The target is an integrase from Actinomycetes, possibly a single domain of it.

Target sequence: MTLAVVRNLSSSQALRTPQDVEDFEQEIVDQYALSMAAAGLTDGHITTSRAAVVEFARSLPVPLWSASCDDADRFLVELRRSGRCGSHTLATKTALLARFYDFVIVR

Starting nanobody, numbered sequentially along the chain: QVQLVESGGGLVQAGGSLRLSCAASGSISGIFLMGWYRQAPGKQRELVAVINSRGNTKYADSVEGRSTISSDNAKNTVYLQLSSLKPEDTAVYYCNALKSRGFRRGDTYSYWGQGTQVTVSS

Predicted complex (target, then binder):
Amino acid sequence: MTLAVVRNLSSSQALRTPQDVEDFEQEIVDQYALSMAAAGLTDGHITTSRAAVVEFARSLPVPLWSASCDDADRFLVELRRSGRCGSHTLATKTALLARFYDFVIVR
Amino acid sequence: QVQLVESGGGLVQAGGSLRLSCAASGSISGIFLMGWYRQAPGKQRELVAVINSRGNTKYADSVEGRSTISSDNAKNTVYLQLSSLKPEDTAVYYCNALKSRGFRRGDTYSYWGQGTQVTVSS
């Protein structure tokens, strides 16, 4: 029950309010957490991965599913410029975001 | 700030059944994923089953068809029903809960119970 189910829900149910959009973002991220647990990933990895996605979501003016590669690049550049992230932490966050979007994208 | 208490473990003969319980207490609002894991001596901890707040479930291949995870929201308790038990199911079973204060508002937290022993004799 994966990305096809998510796509159907968004197309068949109106996302009428900002709260509806945030609730659907929560559902996607919670399904990602379920998939990571099912793949045998540790609770630490799950919490770190979810935190990276949440941090990215906070930087966006659009829902998670509408973010572009440019949005991700801007986020990572700003983290680097801020000086709060070392280079290996930045690489880790980049990989975590890529893995999240691999989960979200239907191909 | 979340306490998880497992119960229902014990000694059982092969082919038998057990129901494990995990009662959650404390600041339980925001728990979005609960699950059962197990660790046999000399092995890594492994998934058995997980359930999210909407009731979606996933199972490890080793217990698919022989286990059912369920929840009772009124009691804040998650259950694992194991059937057709085999000696290789012998392990300490741990309950895990993942909690968030809300999407876009906080970090995710992980809580573990102390574990309950399941021993399956041949």
């Amino acid at each position: 029950m994966t990305l096809a189910v998510v796509r159907n829900l968004s197309s068949s149910q109106a996302l009428r309010t900002p709260q509806d959009v945030e609730d659907f973002e929560q559902e996607i991220v919670d399904q990602y957490a379920l998939s990571m647990a099912a793949a045998g990933l540790t609770d630490g990895h799950i919490t770190t991965s979810r935190a990276a996605v949440v941090e990215f979501a906070r930087s966006l003016p659009v829902p998670l599913w509408s973010a572009s590669c440019d949005d991700a690049d801007r986020f990572l550049v700003e983290l680097r410029r801020s000086g709060r992230c070392g280079s290996h932490t930045l690489a880790t966050k980049t990989a975590l975001l890529a893995r999240f979007y691999d989960f979200v994208i239907v191909r | 700030q979340v306490q998880l208490v497992e119960s229902g473990g014990g000694l059982v003969q092969a082919g038998g059944s057990l129901r494990l319980s995990c009662a959650a207490s404390g600041s339980i609002s925001g728990i979005f994923l609960m699950g059962w894991y197990r660790q046999a001596p000399g092995k890594q901890r492994e998934l058995v089953a997980v359930i999210n707040s909407r009731g979606n479930t996933k199972y490890a291949d080793s217990v698919e068809g022989r286990s059912t995870i369920s929840s009772d929201n009124a009691k804040n308790t998650v259950y694992l029903q194991l059937s057709s038990l085999k000696p290789e199911d012998t392990a300490v079973y741990y309950c895990n809960a993942l909690k968030s204060r809300g999407f876009r508002r906080g970090d995710t937290y992980s809580y573990w119970g102390q574990g309950t022993q399941v021993t399956v004799s041949s």

All structures and binding effects here are computational predictions, not experimental measurements.

## Variant 1

Q: Do Phe103→Tyr and Thr108→Trp, both in CDR3, give the binder better predicted affinity than the starting design has?

A: No, poorer predicted affinity. Binder Phe103 lies against target Glu25, Gln26, Val29, Val54, Ala57 and Leu64, while binder Thr108 touches target Thr47 and hydrogen-bonds to Arg50. The variant has no reliable pose. Burying tyrosine's hydroxyl or fitting tryptophan's bulk could be responsible.

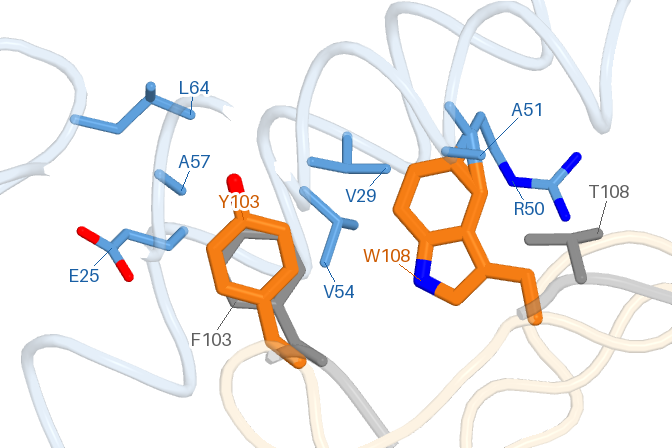
Phe103→Tyr and Thr108→Trp near target Val29, Arg50 and Val54, with old side chains gray, new ones orange and target residues blue. Each close-up shows one of several predicted models, with close polar atoms joined by dashes; the text follows the consensus of the predictions, so the two can differ.

## Variant 2

Q: Are Asn96→Ser and Tyr109→Met, in CDR3, predicted to strengthen or weaken binding?

A: They are predicted to weaken it. Binder Asn96 only grazes target Asp43, and binder Tyr109 makes no lasting contact, yet the variant cannot be placed with confidence. The contacts do not explain this; either residue might support the loop's shape.

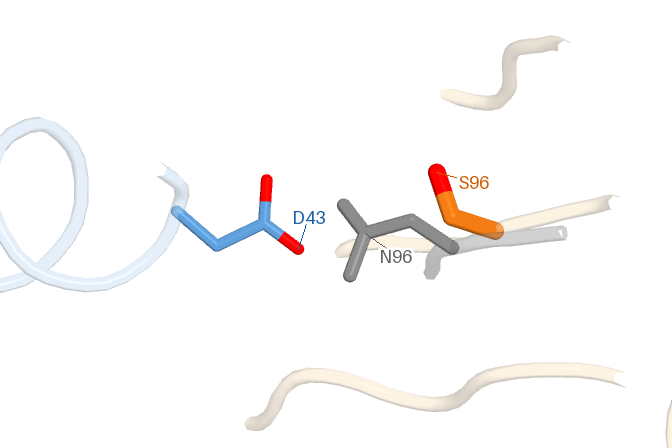
Asn96→Ser beside target Asp43.

## Variant 3

Q: Is Leu98→Lys, in CDR3, likely to make the binder stickier toward the target?

A: No, it is predicted to be less sticky, and its pose becomes uncertain. Binder Leu98 rests on target Ile46, a pairing of hydrophobic side chains. Lysine's charge is probably costly to shield from water there.

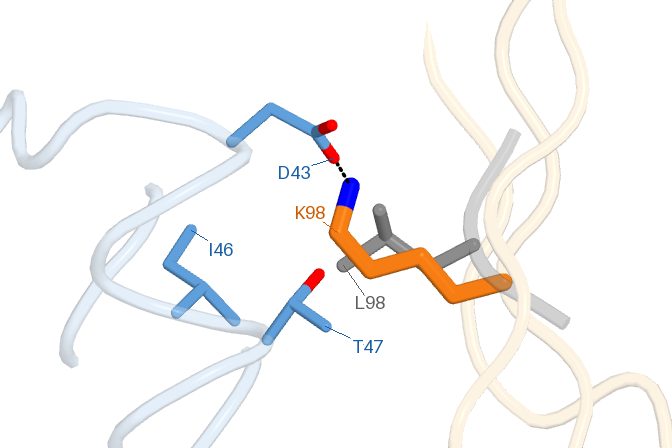
Leu98→Lys with target Asp43, Ile46 and Thr47.

## Variant 4

Q: Does Thr108→Gln, in CDR3, improve predicted affinity?

A: No, predicted affinity is poorer, with no dependable pose. Binder Thr108 fits against target Thr47 and Arg50 and hydrogen-bonds to the latter. Glutamine can also form hydrogen bonds, but it is longer and more flexible. Together with the earlier tryptophan, this suggests that the site prefers a compact residue.

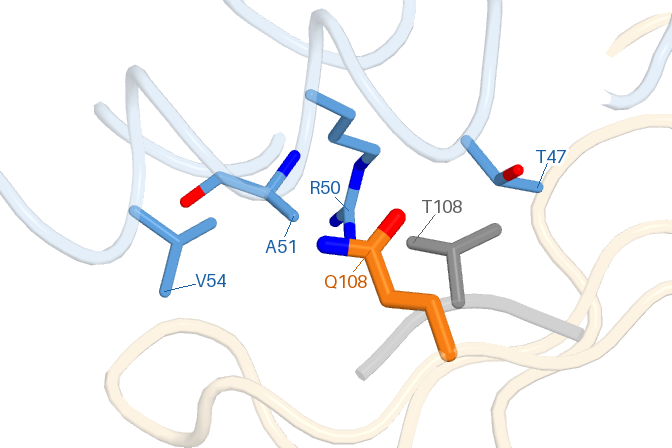
Thr108→Gln with target Thr47, Arg50, Ala51 and Val54.

## Variant 5

Q: Are Leu33→Tyr in CDR1 and Leu98→Ile in CDR3 predicted to strengthen or weaken binding?

A: They are predicted to weaken it. Binder Leu33 covers target Ala33 and Leu34, and binder Leu98 meets target Ile46. Tyrosine adds bulk and isoleucine branches closer to the backbone, so either could spoil a close hydrophobic fit. The pose is too uncertain to tell which.

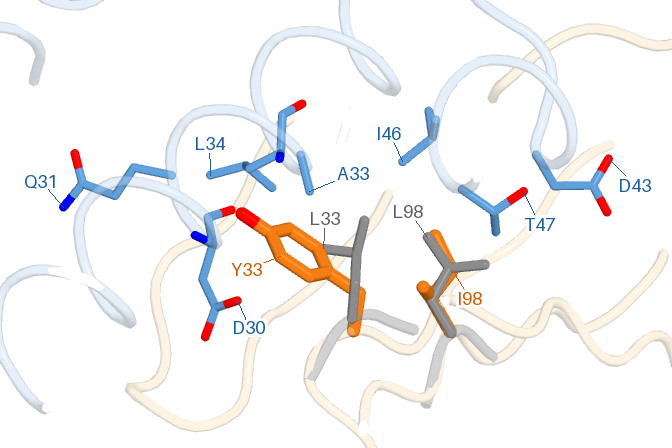
Leu33→Tyr and Leu98→Ile, laid onto the earlier design's pose, near target Ala33, Leu34 and Ile46.

## Variant 6

Q: Are Phe103→Trp and Arg105→Ser, in CDR3, likely to make the binder stickier?

A: Yes, it is predicted to be far stickier, and this becomes the best design so far. Binder Trp103 keeps phenylalanine's packing with target Glu25, Gln26, Val29 and Val54, leaves Ala57 and Leu64, and reaches Glu22 with a hydrogen bond. Its indole offers both a broad face and an NH donor, which plausibly suits this partly greasy, partly acidic patch.

Binder Ser105 only brushes the target, whereas arginine made a backbone hydrogen bond to target Arg58. Binder Arg104 also loses its salt bridge to target Glu25. Removing a positive charge near target Arg50 and Arg58 may help, but neither substitution can be credited alone.

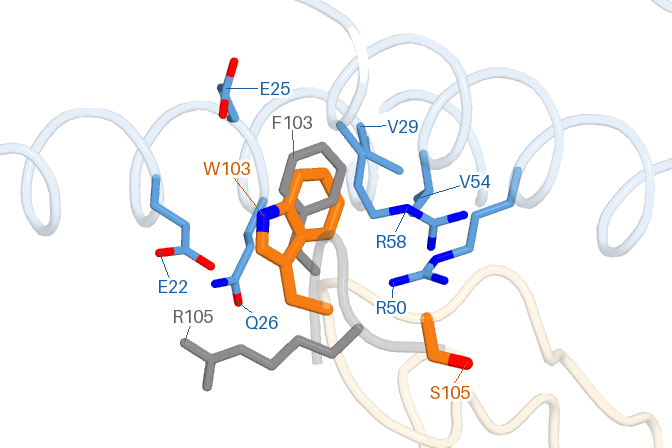
Phe103→Trp and Arg105→Ser with target Glu22, Glu25, Gln26, Val29, Arg50, Val54 and Arg58.

## Variant 7

Q: Do Ser105→Pro and Ser110→Trp, in CDR3, give better predicted affinity than the best design so far has?

A: No, far poorer predicted affinity, and no trustworthy pose. Binder Ser110 hydrogen-bonds to target Asp43, a close contact that tryptophan may be too large to reproduce. Binder Ser105 touches little, but proline could force the backbone out of shape.

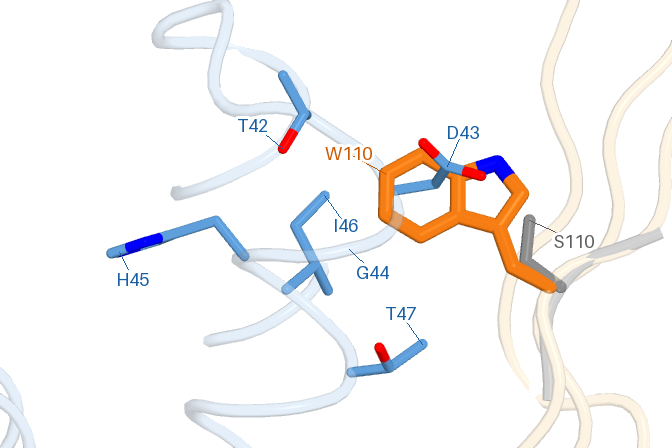
Ser110→Trp, laid onto the earlier design's pose, near target Asp43, Ile46 and Thr47.

## Variant 8

Q: Are Arg54→Asp in CDR2 and Asn96→Arg in CDR3 predicted to strengthen or weaken binding?

A: They are predicted to weaken it greatly, leaving the pose unresolved. Binder Arg54 lies along target Glu27 and forms a salt bridge with Asp30, so aspartate would probably be repelled. Arginine at binder position 96 might pair with target Asp43, but could equally crowd the base of the loop.

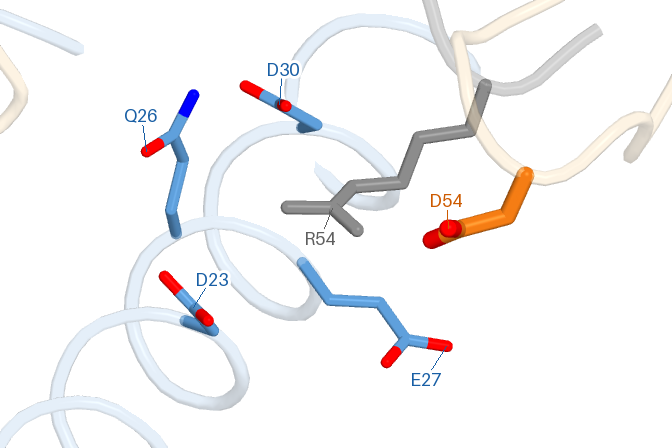
Arg54→Asp facing target Asp23, Gln26, Glu27 and Asp30.

## Variant 9

Q: Is Gly102→Ser, in CDR3, likely to make the binder stickier?

A: No, predicted stickiness is about unchanged, so Gly102 stays. Neither residue holds a contact with the target. Binder Arg104 regains its salt bridge to target Glu25 while binder Trp103 slips off target Val54, changes that may offset each other.

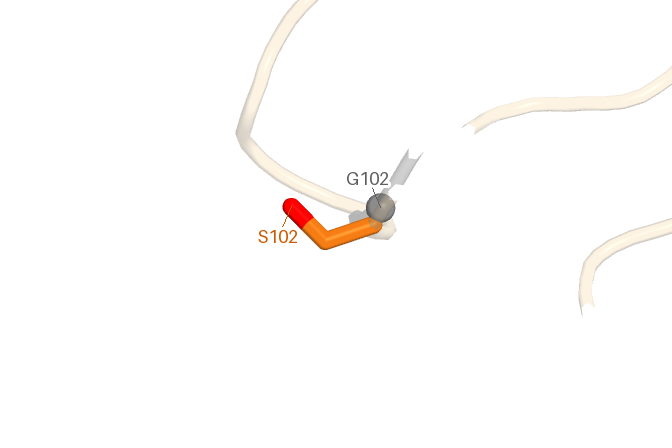
Gly102→Ser, with no target residue close enough to be drawn.

## Variant 10

Q: Does Asp107→Glu, in CDR3, give better predicted affinity than the best design so far has?

A: Yes, better predicted affinity, and Glu107 is carried forward. The side chain grows by one carbon and keeps its charge. Neither version touches the target consistently, so the contacts do not account for the gain.

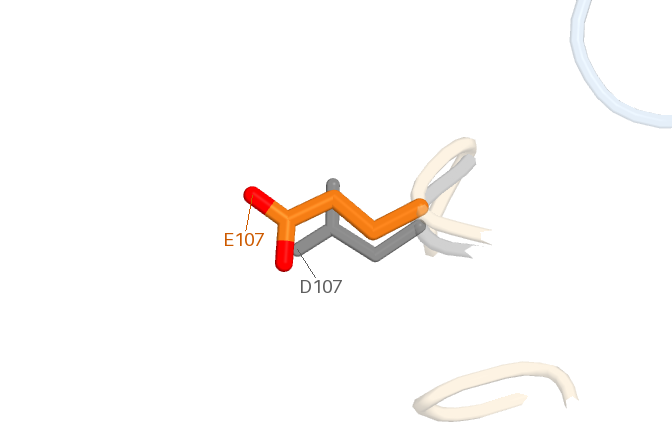
Asp107→Glu, with no target residue within drawing range.

## Variant 11

Q: Are Lys58→Asp in CDR2 and Gly106→Thr in CDR3 predicted to strengthen or weaken binding?

A: Neither; predicted binding stays about the same, and the pair is not kept. Binder Asp58, shorter than lysine, retains target Ala38 but loses Leu34. Binder Thr106 settles against target Ala51 and Val54, which glycine only skimmed, and binder Arg104 loses a salt bridge to target Glu22. Gains and losses may cancel.

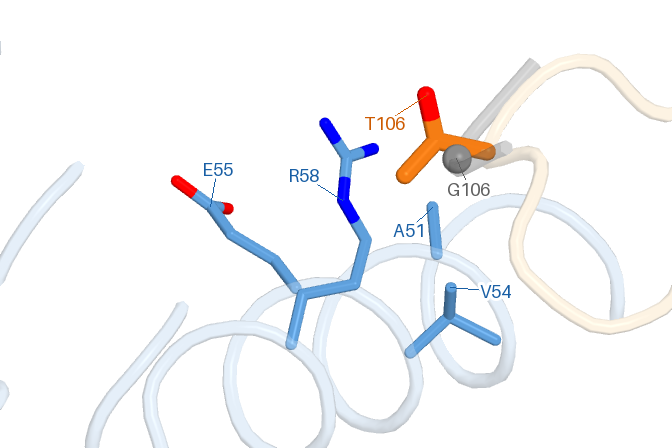
Gly106→Thr with target Ala51, Val54, Glu55 and Arg58.

## Variant 12

Q: Are Ser53→Arg in CDR2 and Leu98→Asn in CDR3 likely to make the binder stickier?

A: No, it is predicted to be less sticky. Binder Arg53 turns serine's hydrogen bond with target Asp30 into a salt bridge, but binder Asn98 gives up leucine's packing on target Ile46 and Thr47. Binder Ser100 also loses its hydrogen bond to target Arg50. The lost hydrophobic contact is a plausible cause, since every variant replacing Leu98 has fared worse.

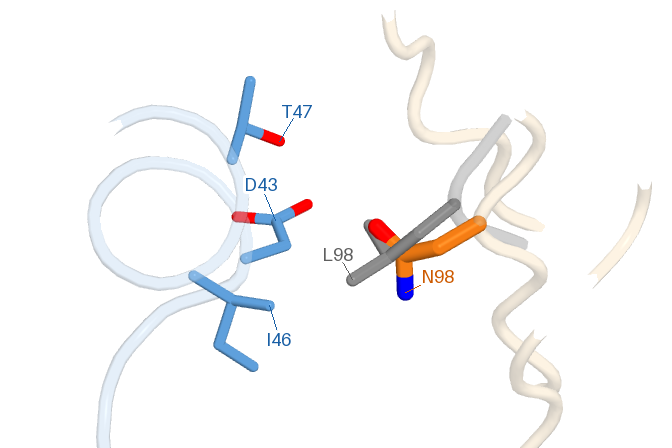
Leu98→Asn with target Asp43, Ile46 and Thr47.

## Variant 13

Q: Does Asn96→Ser on its own improve predicted affinity over the best design so far?

A: No, predicted affinity is far poorer. The faint contact of binder Asn96 with target Asp43 disappears, and other residues shift. Binder Trp112 stops packing against target Asp43, binder Leu98 starts to, and binder Ser100 loses its hydrogen bond to target Arg50. Asparagine may therefore help position CDR3, consistent with the earlier variants that replaced it.

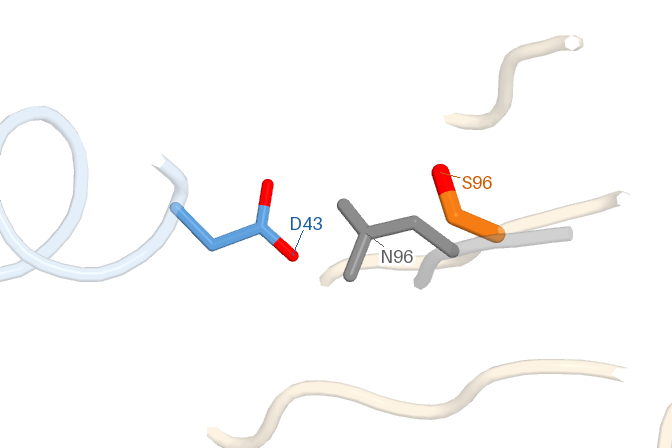
Asn96→Ser next to target Asp43.

## Variant 14

Q: Is Phe32→Trp, in CDR1, predicted to strengthen or weaken binding?

A: It is predicted to weaken it greatly. Binder Phe32 sits against target Ala33 and Arg50, and with tryptophan no convincing pose emerges. The larger ring may not fit between the target and the neighboring binder residues.

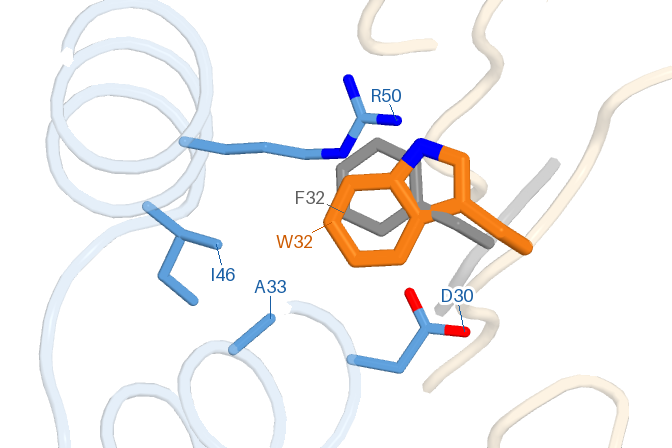
Phe32→Trp with target Asp30, Ala33, Ile46 and Arg50.

## Variant 15

Q: Are Ser100→Tyr and Gly106→Ser, in CDR3, likely to make the binder stickier?

A: No, predicted stickiness is about unchanged, and neither is adopted. Binder Tyr100 trades serine's hydrogen bond to target Arg50 for packing against it, and hydrogen-bonds to target Gln26. Binder Ser106 meets target Ala51, and binder Thr108 gains a hydrogen bond to target Arg50. Extra contacts need not raise predicted affinity.

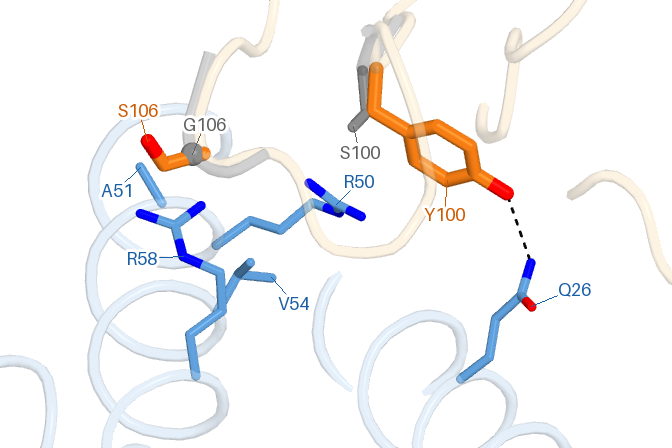
Ser100→Tyr and Gly106→Ser with target Gln26, Arg50 and Ala51.

## Variant 16

Q: Do Phe32→Met and Leu33→Pro, in CDR1, give better predicted affinity?

A: No, far poorer predicted affinity, with an uncertain pose. The pair replaces the binder's ring against target Ala33 and Arg50 and its leucine against target Leu34. Proline also removes a backbone NH and could distort CDR1, though methionine's share of the loss is unknown.

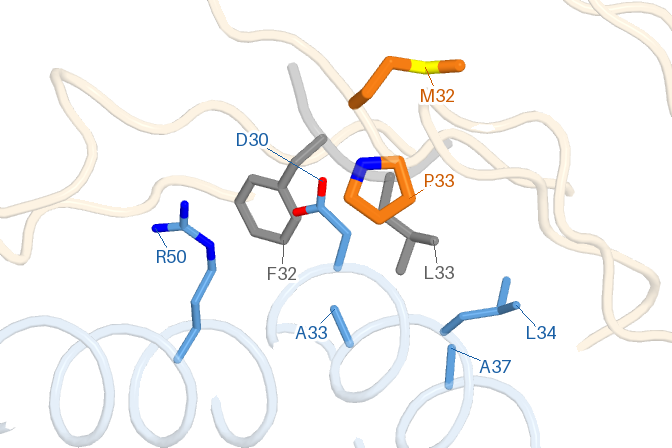
Phe32→Met and Leu33→Pro, laid onto the earlier design's pose, near target Ala33, Leu34 and Arg50.

## Variant 17

Q: Are Phe32→Asp in CDR1 and Ser100→Trp in CDR3 predicted to strengthen or weaken binding?

A: Neither; predicted binding is about level, so the best design so far stands. Binder Asp32 makes no steady contact, but binder Trp100 takes over phenylalanine's partners, target Ala33 and Arg50, and hydrogen-bonds to target Asp30. This patch seems to accept an aromatic ring from either loop.

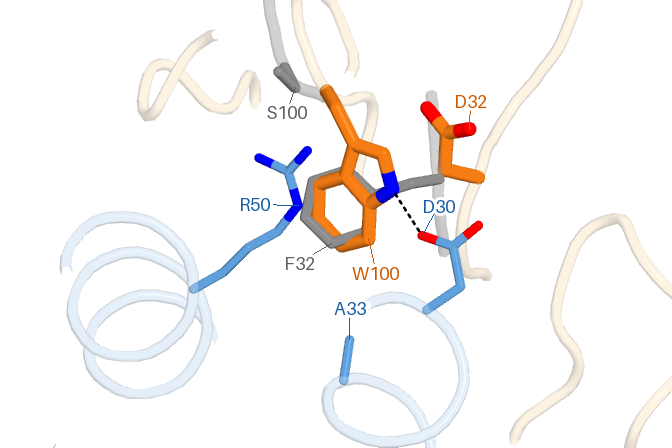
Phe32→Asp and Ser100→Trp with target Asp30, Ala33 and Arg50.

## Variant 18

Q: Is Ser100→Ala, in CDR3, likely to make the binder stickier?

A: Yes, it is predicted to be stickier, and Ala100 joins the best design so far. Alanine only grazes target Arg50, giving up serine's hydrogen bond. Binder Leu98 gains packing against target Asp43, while binder Arg104 loses its salt bridge to target Glu22. As the tyrosine and tryptophan variants also suggest, serine's bond appears dispensable, though the contacts do not clearly explain the gain.

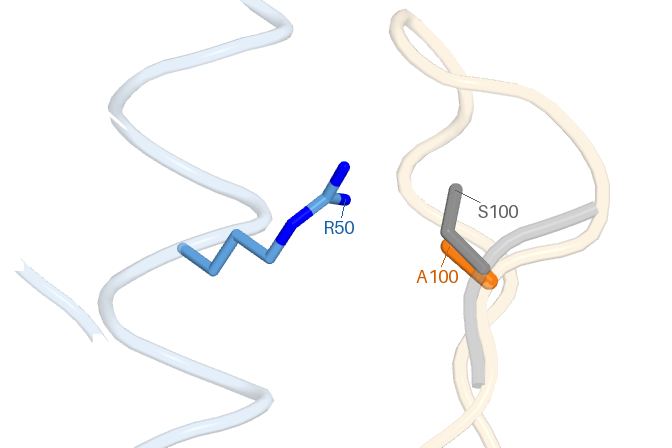
Ser100→Ala beside target Arg50.

## Variant 19

Q: Does Thr57→Ala, in CDR2, give better predicted affinity than the best design so far has?

A: No, about equal predicted affinity, so binder Thr57 stays. Both residues sit at the fringe of target Leu34. Binder Ser53 loses its hydrogen bond to target Asp30, apparently at little cost.

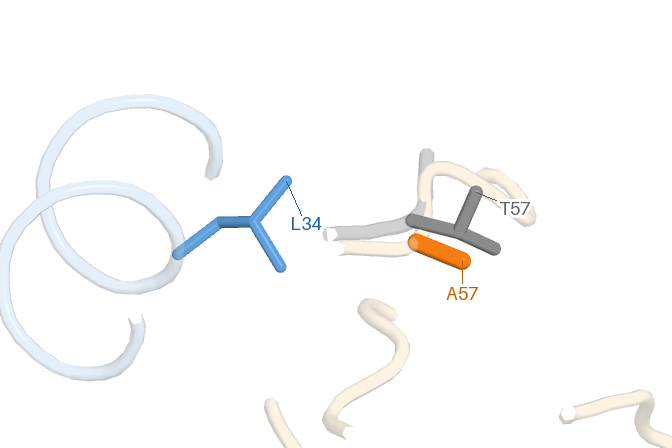
Thr57→Ala beside target Leu34.

## What this target wants

The best design overall carries Ser100→Ala, Phe103→Trp, Arg105→Ser and Asp107→Glu. It is predicted to bind far better than the starting nanobody, with moderate confidence in the modelled interface.

Final sequence: QVQLVESGGGLVQAGGSLRLSCAASGSISGIFLMGWYRQAPGKQRELVAVINSRGNTKYADSVEGRSTISSDNAKNTVYLQLSSLKPEDTAVYYCNALKARGWRSGETYSYWGQGTQVTVSS

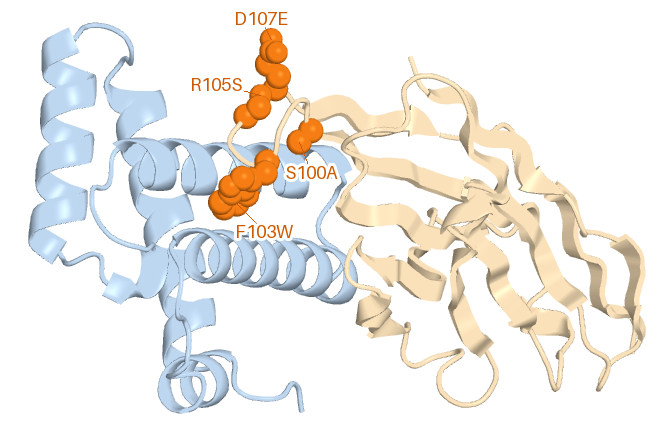
The final complex, with the target pale blue, the binder pale orange and the side chains that differ from the start as orange spheres.

The predictions favor hydrophobic side chains on the target's helices: binder Leu98 on target Ile46 and Thr47, binder Leu33 and Val50 on target Leu34, and an aromatic ring, here binder Phe32, on target Ala33 and Arg50. Binder Trp103, favored together with Ser105, covers target Glu25, Gln26 and Val29 and hydrogen-bonds to Glu22.

The target's acidic residues are met by positive charges and hydrogen-bond donors. Binder Arg54 pairs with target Asp30, binder Arg104 with target Glu25, and binder Ser110 and Trp112 with target Asp43. Within CDR3, the predictions also favor a compact Thr108, and Asn96, Ala100 and Glu107 despite their scant contact with the target.

They disfavor lysine at binder position 98, serine at 96, glutamine at 108 and tryptophan at 32. Prolines at 33 or 105, aspartate at 54 and tryptophan at 110 also look risky, although each appears only alongside another substitution.